Swapping side chains on a nanobody against a heavy metal transport protein

The target was the heavy metal transport detoxification protein from Thermoanaerobacterium, or one domain of it: MIKDVKLNVEGLSCPDCSKKIEQALASQEGVKEAKVLFTTGVAKVKFDDGVIGLDKIKSVIKSFGFNVSD

The starting binder was a 120-residue nanobody (VHH): QLQLVETGGGLVKPGGSLRLSCVVSGFDIYDYGMAWVRQAPGKELEWVSDIYAIVNIAYYADSVKGRFTISTDNAKNTLYLQMSSLKPEDTAVYYCARKFFSGGRLHAYWGQGTQVTVSS

The predicted pose of the binder on its target:
């Protein structure tokens, strides 16, 4: 089922970091869209929860060194 | 305690190969971006490569593309750098690193480094 989620990404201040996170999320099977806004620290992700879980999406963002909250 | 230990450095002739290893304890390298950086004598630190095992994506500096390969063995919690076609300008101390953000600043956990010398 397609879900939309908005995540807060603490510590995000770098345009290159936001682009890398977007690319990493978009490369995951089940992710339909990913937009990461470094100016607001918000990640908007559209995904198929039958293919990829929200926990995995959060783990991808955290692997870049940032804290993530719903 | 976080610990990163680099090994595999040495003296090698131009055109040669080396594989660097970084054994990590205190965290799971699958969960965090891992990097190799280097510092040549009298130079600033230079980013070489990083890998995000959780998404299986690796990035390389232009100066090493096609010659170096970064990889992980997640079961051994070990990061590797396979270096080929080595040049004198690759001479440096190579560090294994995990980057993190705190207080709005980029920081890194570092190993002690391993020396790579490329010389005739």
């Amino acid at each position: 089922m397609i879900k939309d989620v908005k995540l807060n990404v603490e510590g995000l201040s770098c345009p290159d970091c936001s682009k890398k996170i977007e690319q990493a999320l978009a490369s995951q099977e089940g992710v339909k869209e990913a937009k990461v806004l470094f100016t607001t620290g918000v990640a908007k992700v559209k995904f198929d929860d039958g293919v990829i879980g929200l926990d995995k999406i959060k783990s991808v963002i955290k692997s870049f060194g940032f804290n993530v909250s719903d | 305690q976080l610990q990163l230990v680099e090994t595999g450095g040495g003296l090698v002739k131009p055109g040669g190969s080396l594989r660097l290893s970084c054994v990590v304890s205190g965290f799971d390298i699958y969960d965090y971006g891992m990097a190799w950086v280097r510092q040549a004598p009298g130079k600033e630190l230079e980013w070489v490569s990083d890998i995000y095992a959780i998404v299986n994506i690796a990035y390389y500096a232009d100066s090493v593309k096609g010659r170096f390969t970064i990889s992980t063995d997640n079961a051994k919690n070990t990061l590797y750098l396979q270096m080929s076609s080595l040049k004198p300008e690759d001479t440096a101390v190579y560090y294994c690193a995990r980057k993190f953000f705190s207080g709005g600043r980029l920081h890194a956990y570092w190993g002690q480094g391993t020396q790579v010398t490329v010389s005739s």

The site lay mostly on target helices and an adjoining loop. From the binder's CDR2, Y52 rested against target S63 and F64, I54 against K56, S59 and V60, V55 against A24, Q28 and V60, I57 against A24, and Y59 against K20. In CDR1, G33 shared a backbone hydrogen bond with target S63. In CDR3, F101 lay against target C17 and F66 and shared a backbone hydrogen bond with G65. Residues are numbered sequentially along each chain, not by an antibody scheme.

All structures and binding effects described here were computed, not measured. Each variant was built on the best design so far, called the baseline, and compared with it. Swaps always refer to binder residues.

In this model, D50L in CDR2 appeared to leave the binder worse at binding the target. The aspartate had sat just within reach of target K20, and leucine removed a negative charge near that lysine. This may explain the loss, but the variant could not be placed reliably on the target, so its contacts were unknown. D50 stayed.

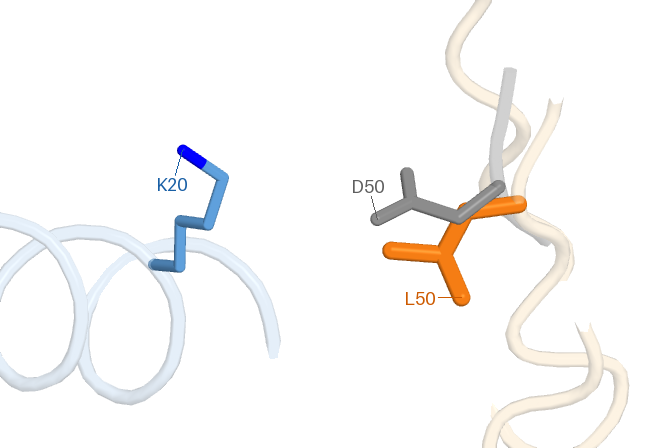
Binder swap D50L beside target K20, with the old side chain in gray, the new one in orange and the target in blue. Only one of the repeated predictions is pictured each time, with dashes for its possible hydrogen bonds; only those that persist from model to model count as bonds in the text.

G33R/Y52M/F101L, with a swap in each CDR, was flagged for a large predicted loss of affinity. It replaced the glycine bonded to target S63 and the rings that met target S63, F64, C17 and F66. No dependable bound structure emerged, and the loss could not be assigned to any one swap. The baseline was unchanged.

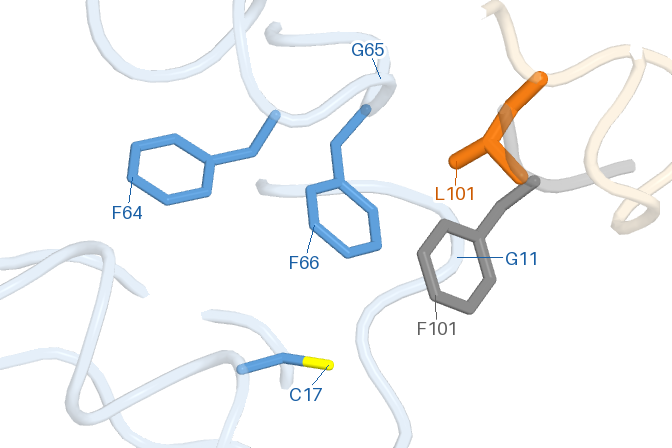
Binder swap F101L with target G11, C17, F64, G65 and F66.

Edited by G33K, the binder was expected to bind much less strongly. Glycine had held its backbone against that of target S63, whereas the lysine variant had no trustworthy placement. So close an approach plausibly leaves little room for a long side chain, which would also fit the earlier variant with arginine here. G33 was retained.

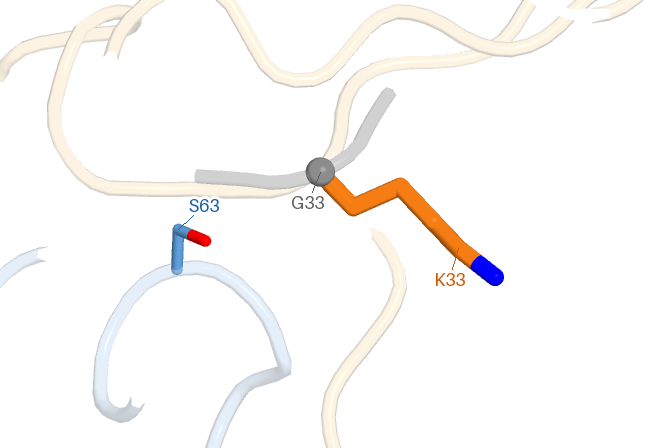
Binder swap G33K beside target S63.

With F101E made, the binder was predicted to bind about equally well. Glutamate only grazed target G65 and F66, giving up the ring's packing against C17 and F66 and the backbone bond to G65. The contacts did not explain why this cost so little. With no gain, the swap was left out.

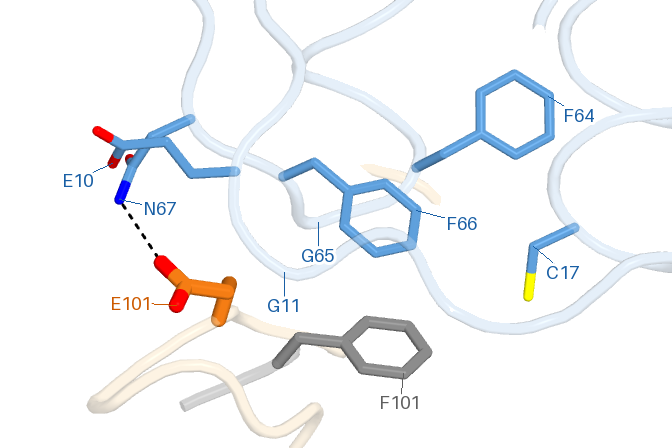
Binder swap F101E among target residues including C17, F64, G65 and F66.

The CDR3 variant K99V/F100D/H107F appeared to improve binding in the model. Binder K99 and F100 had only brushed target G65. Their replacements lightly touched target F64 and G65, with V99 also reaching S63, while position 107 had no lasting contact before or after.

The clearer changes lay elsewhere. Binder D50 formed a salt bridge with target K20, and binder F101 gained packing and a backbone hydrogen bond with target F64, although Y52 eased off target S63. The swaps may have helped indirectly by adjusting how the binder sat, but none could be credited alone. All three entered the baseline.

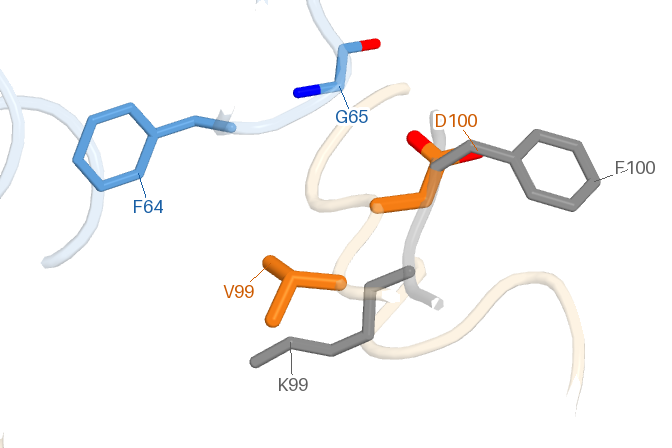
Binder swaps K99V and F100D beside target F64 and G65.

The prediction for D31S/V55I/F101N was a loss of affinity. Binder position 31 still skimmed target S63, and I55 kept target A24 and V60 while trading Q28 for F64. N101 hydrogen-bonded to the target F64 backbone and lay against F66, but no longer covered C17.

Nearby, binder Y52 regained target S63, and binder S102 exchanged packing against target F66 for a backbone bond with G65. The salt bridge to target K20 disappeared, as did the contact between binder I57 and target A24. No single cause stood out, and the variant was dropped.

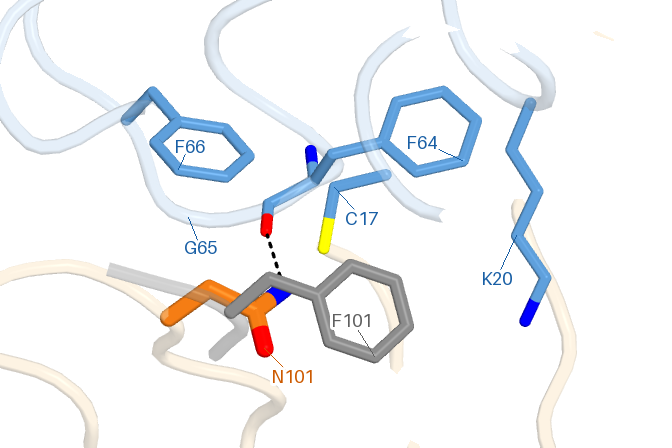
Binder swap F101N with target C17, K20, F64, G65 and F66.

Carrying G103S in CDR3, the binder was expected to bind about as strongly as before. Glycine had made only glancing contact with target G11, and serine made none that persisted. The position seemed to contribute little to the interface, and the baseline kept its glycine.

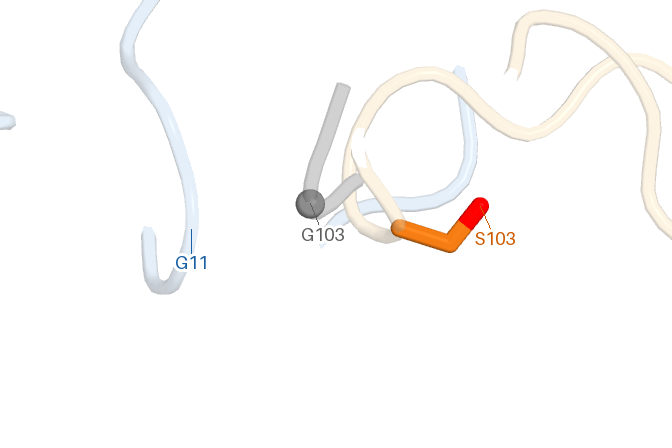
Binder swap G103S near target G11.

Once Y59W was made in CDR2, the binder was predicted to bind far better. Tyrosine had rested on target K20 alone. Tryptophan kept that contact and reached target Q23, both packing against it and hydrogen-bonding to it, while binder Y52 recovered its contact with target S63. An indole offers a broader face than a phenol, along with an NH donor, which probably suited these two long side chains about a helical turn apart. W59 joined the baseline.

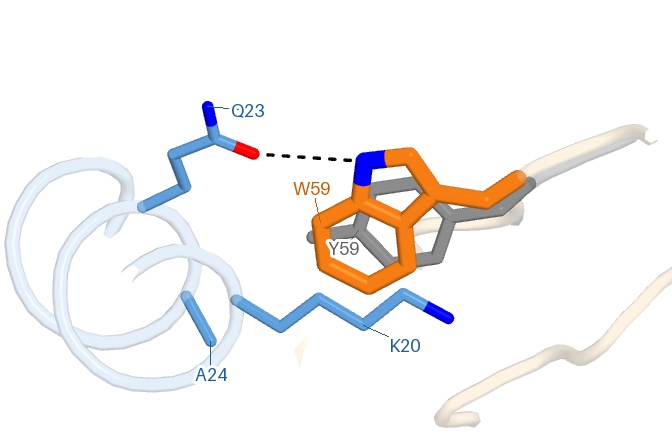
Binder swap Y59W with target K20, Q23 and A24.

In the model, Y30D in CDR1 appeared to weaken binding. Tyrosine had just reached target K56, and aspartate made no stable contact. So faint a contact did not readily explain the loss, but the variant showed that placing an acid near a lysine need not produce a salt bridge. Y30 stayed.

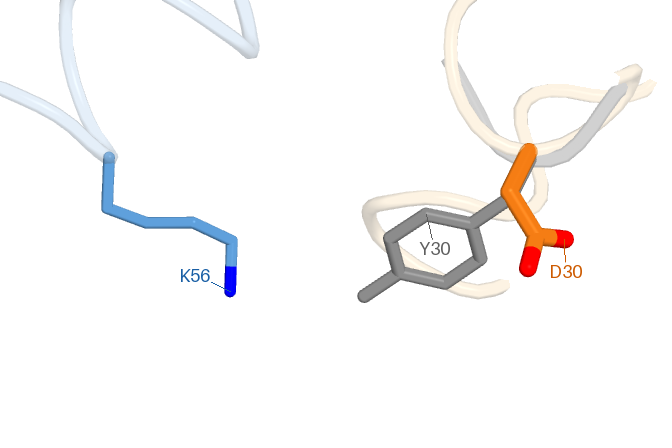
Binder swap Y30D near target K56.

Y52F was flagged as making little difference to predicted affinity. Phenylalanine lay against target S63 and F64 as tyrosine had, suggesting that the ring did the work and the hydroxyl was dispensable. Binder F101 picked up target K20, while V99 drew back from target F64. The baseline kept its tyrosine.

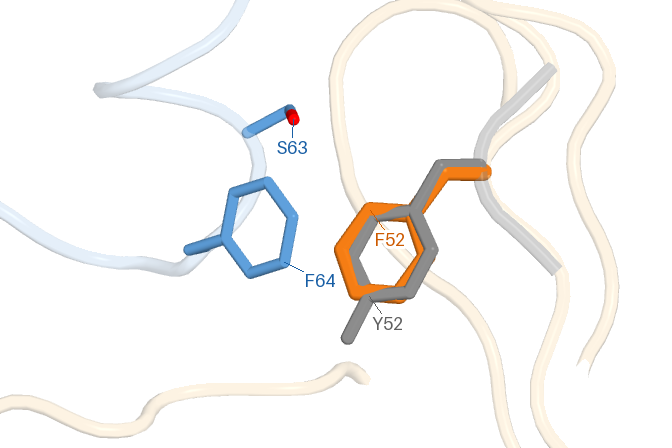
Binder swap Y52F beside target S63 and F64.

Edited by A53T/V55I/W59Y, the binder was expected to bind far less strongly. Position 53 had no lasting target contact in either form, and I55 met the same target residues as valine, A24, Q28 and V60. The restored tyrosine lost target Q23 and hardly reached K20, while binder I54 and I57 came off target V60 and A24, respectively. Undoing the tryptophan swap was a likely contributor, though the other swaps could have added to the loss. None was kept.

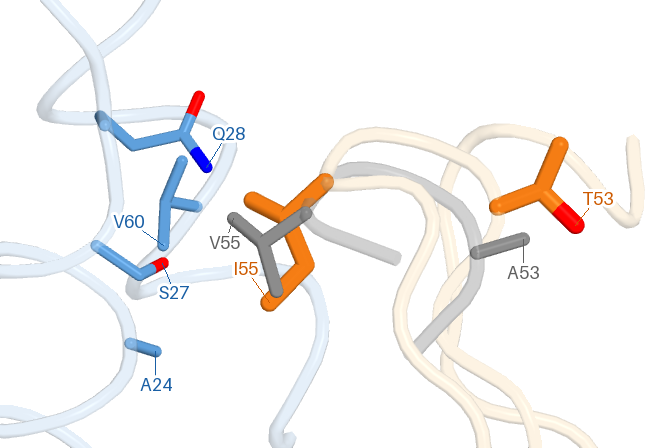
Binder swaps V55I and A53T with target A24, S27, Q28 and V60.

With D31H made, binding was computed to be about equally good. Aspartate and histidine both merely skimmed target S63, so this CDR1 position seemed too peripheral for its negative charge to matter much. The baseline was unchanged.

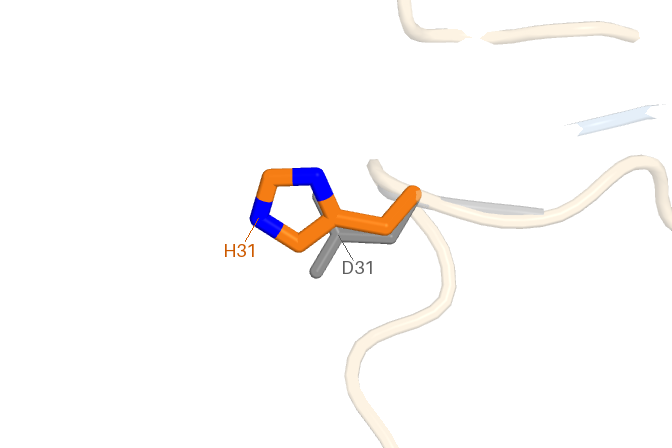
Binder swap D31H, with no target residue close enough to be drawn.

In this model, V55A appeared to leave the binder better at binding the target. Valine had pressed against target A24, Q28 and V60. Alanine kept the V60 contact, and its backbone now hydrogen-bonded to Q28, although binder V99 eased away from target F64. Trimming the side chain may have let the CDR2 backbone settle against the target, a gain that outweighed the lost packing. A55 was carried forward.

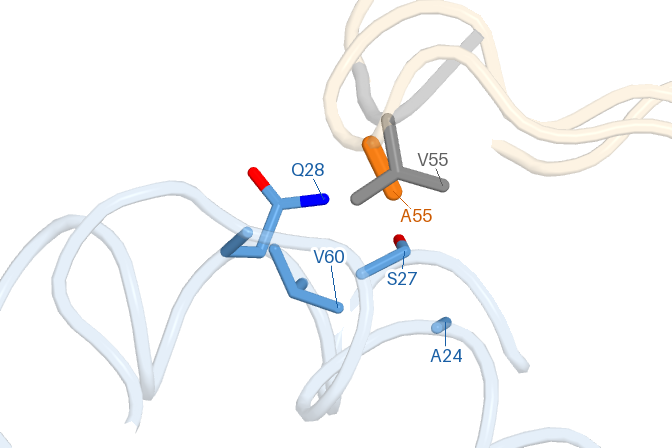
Binder swap V55A with target A24, S27, Q28 and V60.

For D50N/Y52A/I57F, the prediction was a large drop in affinity. Neutral N50 reduced the salt bridge with target K20 to a hydrogen bond, and A52 scarcely reached target S63 and F64, which the ring had covered. F57 kept target Q23 but moved from A24 to S27, and binder W59 lost its packing against Q23. Several interactions weakened together, so their shares could not be separated. The variant was set aside.

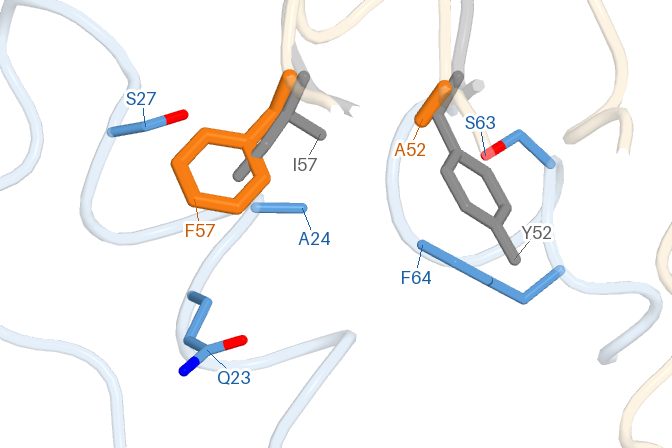
Binder swaps I57F and Y52A with target Q23, A24, S27, S63 and F64.

Carrying Y52V/I54G/A55L, the binder was expected to bind much more weakly. V52 held target F64 but lost S63. G54 retained only a trace of contact with target K56, where isoleucine had spanned K56, S59 and V60. L55 lay against target Q28 and V60 without alanine's backbone bond. Binder F101 gained target K20, but removing bulk at two positions and adding it at a third probably spoiled the fit of CDR2. The baseline stood.

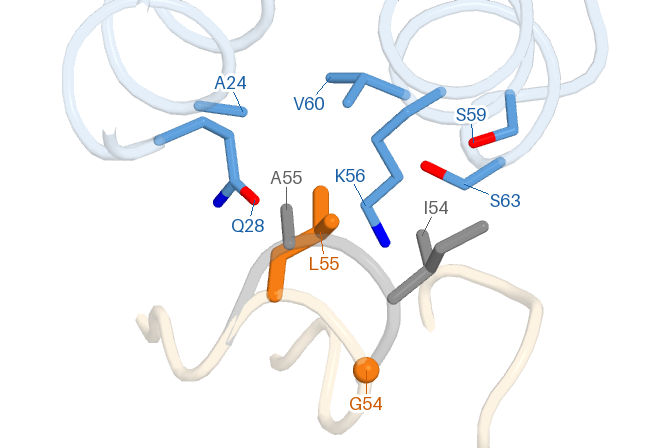
Binder swaps A55L and I54G among target residues including Q28, K56, S59 and V60.

When A55L was made alone, the binder was predicted to bind far worse. Leucine met target V60 and F64 but gave up the backbone bond to Q28. Binder I54 came off target S59 and V60, and W59 lost its hydrogen bond to target Q23, although F101 again reached target K20. The larger side chain seemed to wedge CDR2 away from the helices, consistent with the earlier predicted gain from shrinking it. A55 stayed.

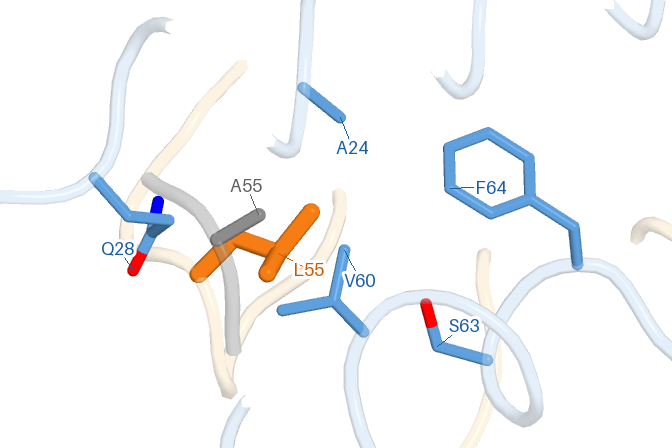
Binder swap A55L with target A24, Q28, V60, S63 and F64.

In the model, F101I appeared to leave the binder much worse at binding. Isoleucine kept the same target partners, C17, F64 and F66, and the backbone bond to F64, so the contacts did not explain the loss. A flat ring may fit there better than a branched side chain. Yet glutamate had been tolerated in the starting design, so any need for a ring might depend on the surrounding sequence. F101 was retained.

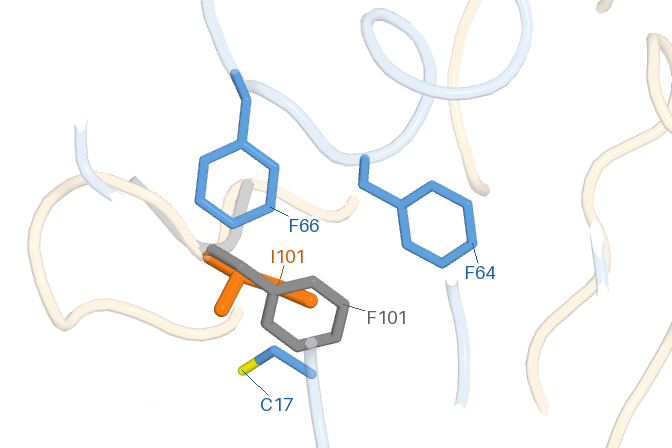
Binder swap F101I with target C17, F64 and F66.

W59N was flagged for a large loss of computed affinity. Asparagine made no lasting contact, forfeiting the packing against target K20 and Q23 and the hydrogen bond to Q23. Binder D50 also lost its salt bridge with target K20, though F101 gained contact with that lysine. Asparagine can donate a hydrogen bond, but it presumably lacked the reach and surface of the indole. The swap was discarded.

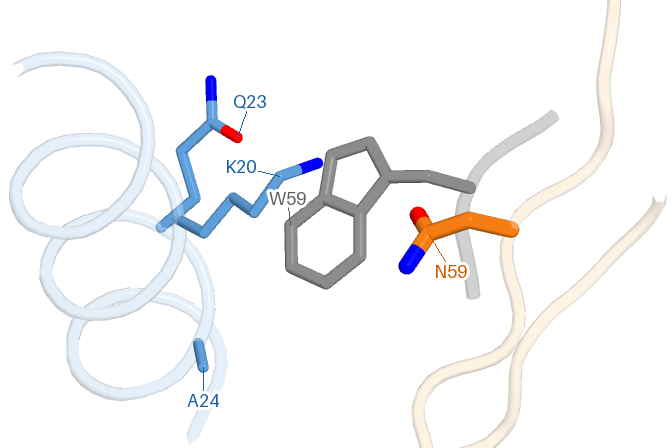
Binder swap W59N with target K20, Q23 and A24.

The best design carried V55A/Y59W/K99V/F100D/H107F, had a confidently modelled interface, and was predicted to bind far better than the starting nanobody: QLQLVETGGGLVKPGGSLRLSCVVSGFDIYDYGMAWVRQAPGKELEWVSDIYAIANIAWYADSVKGRFTISTDNAKNTLYLQMSSLKPEDTAVYYCARVDFSGGRLFAYWGQGTQVTVSS

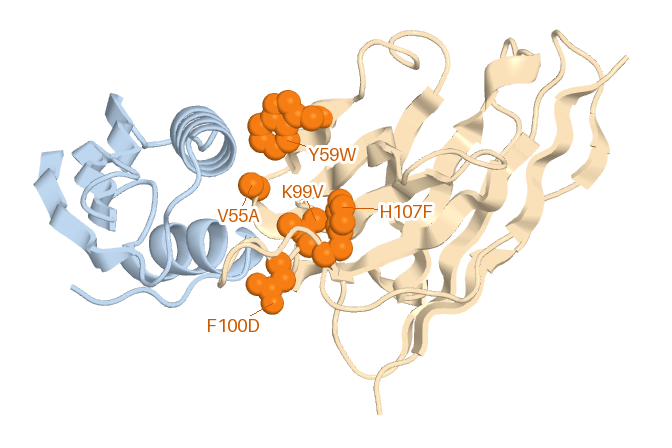
The whole final complex, with the target in pale blue, the binder in pale orange and the side chains that differ from the start as orange spheres.

Against this target, the predictions favored a CDR2 fitted closely to the helices. They preferred tryptophan at binder position 59, spanning target K20 and Q23, and aspartate at 50 to pair with K20. At binder position 55 they preferred a small alanine, with its backbone bonded to target Q28. Either tyrosine or phenylalanine served at 52, over target S63 and F64. Binder I54 and I57 supplied further packing along the helices, though neither was changed alone.

Outside CDR2, the predictions favored glycine at binder position 33, against the backbone of target S63. In the improved design they favored phenylalanine at 101, against target C17, F64 and F66, with binder S102 also resting on F66. K99V/F100D/H107F was supported only as a set. Binder Y30 was better kept than turned into aspartate, while the single swaps at 31 and 103 made little difference.

The predictions argued against a long side chain at binder position 33, leucine at 50 or 55, a smaller residue at 59, and isoleucine at 101. Overall, they favored added size where a side chain could reach a new partner, and small residues where the binder's backbone met the target.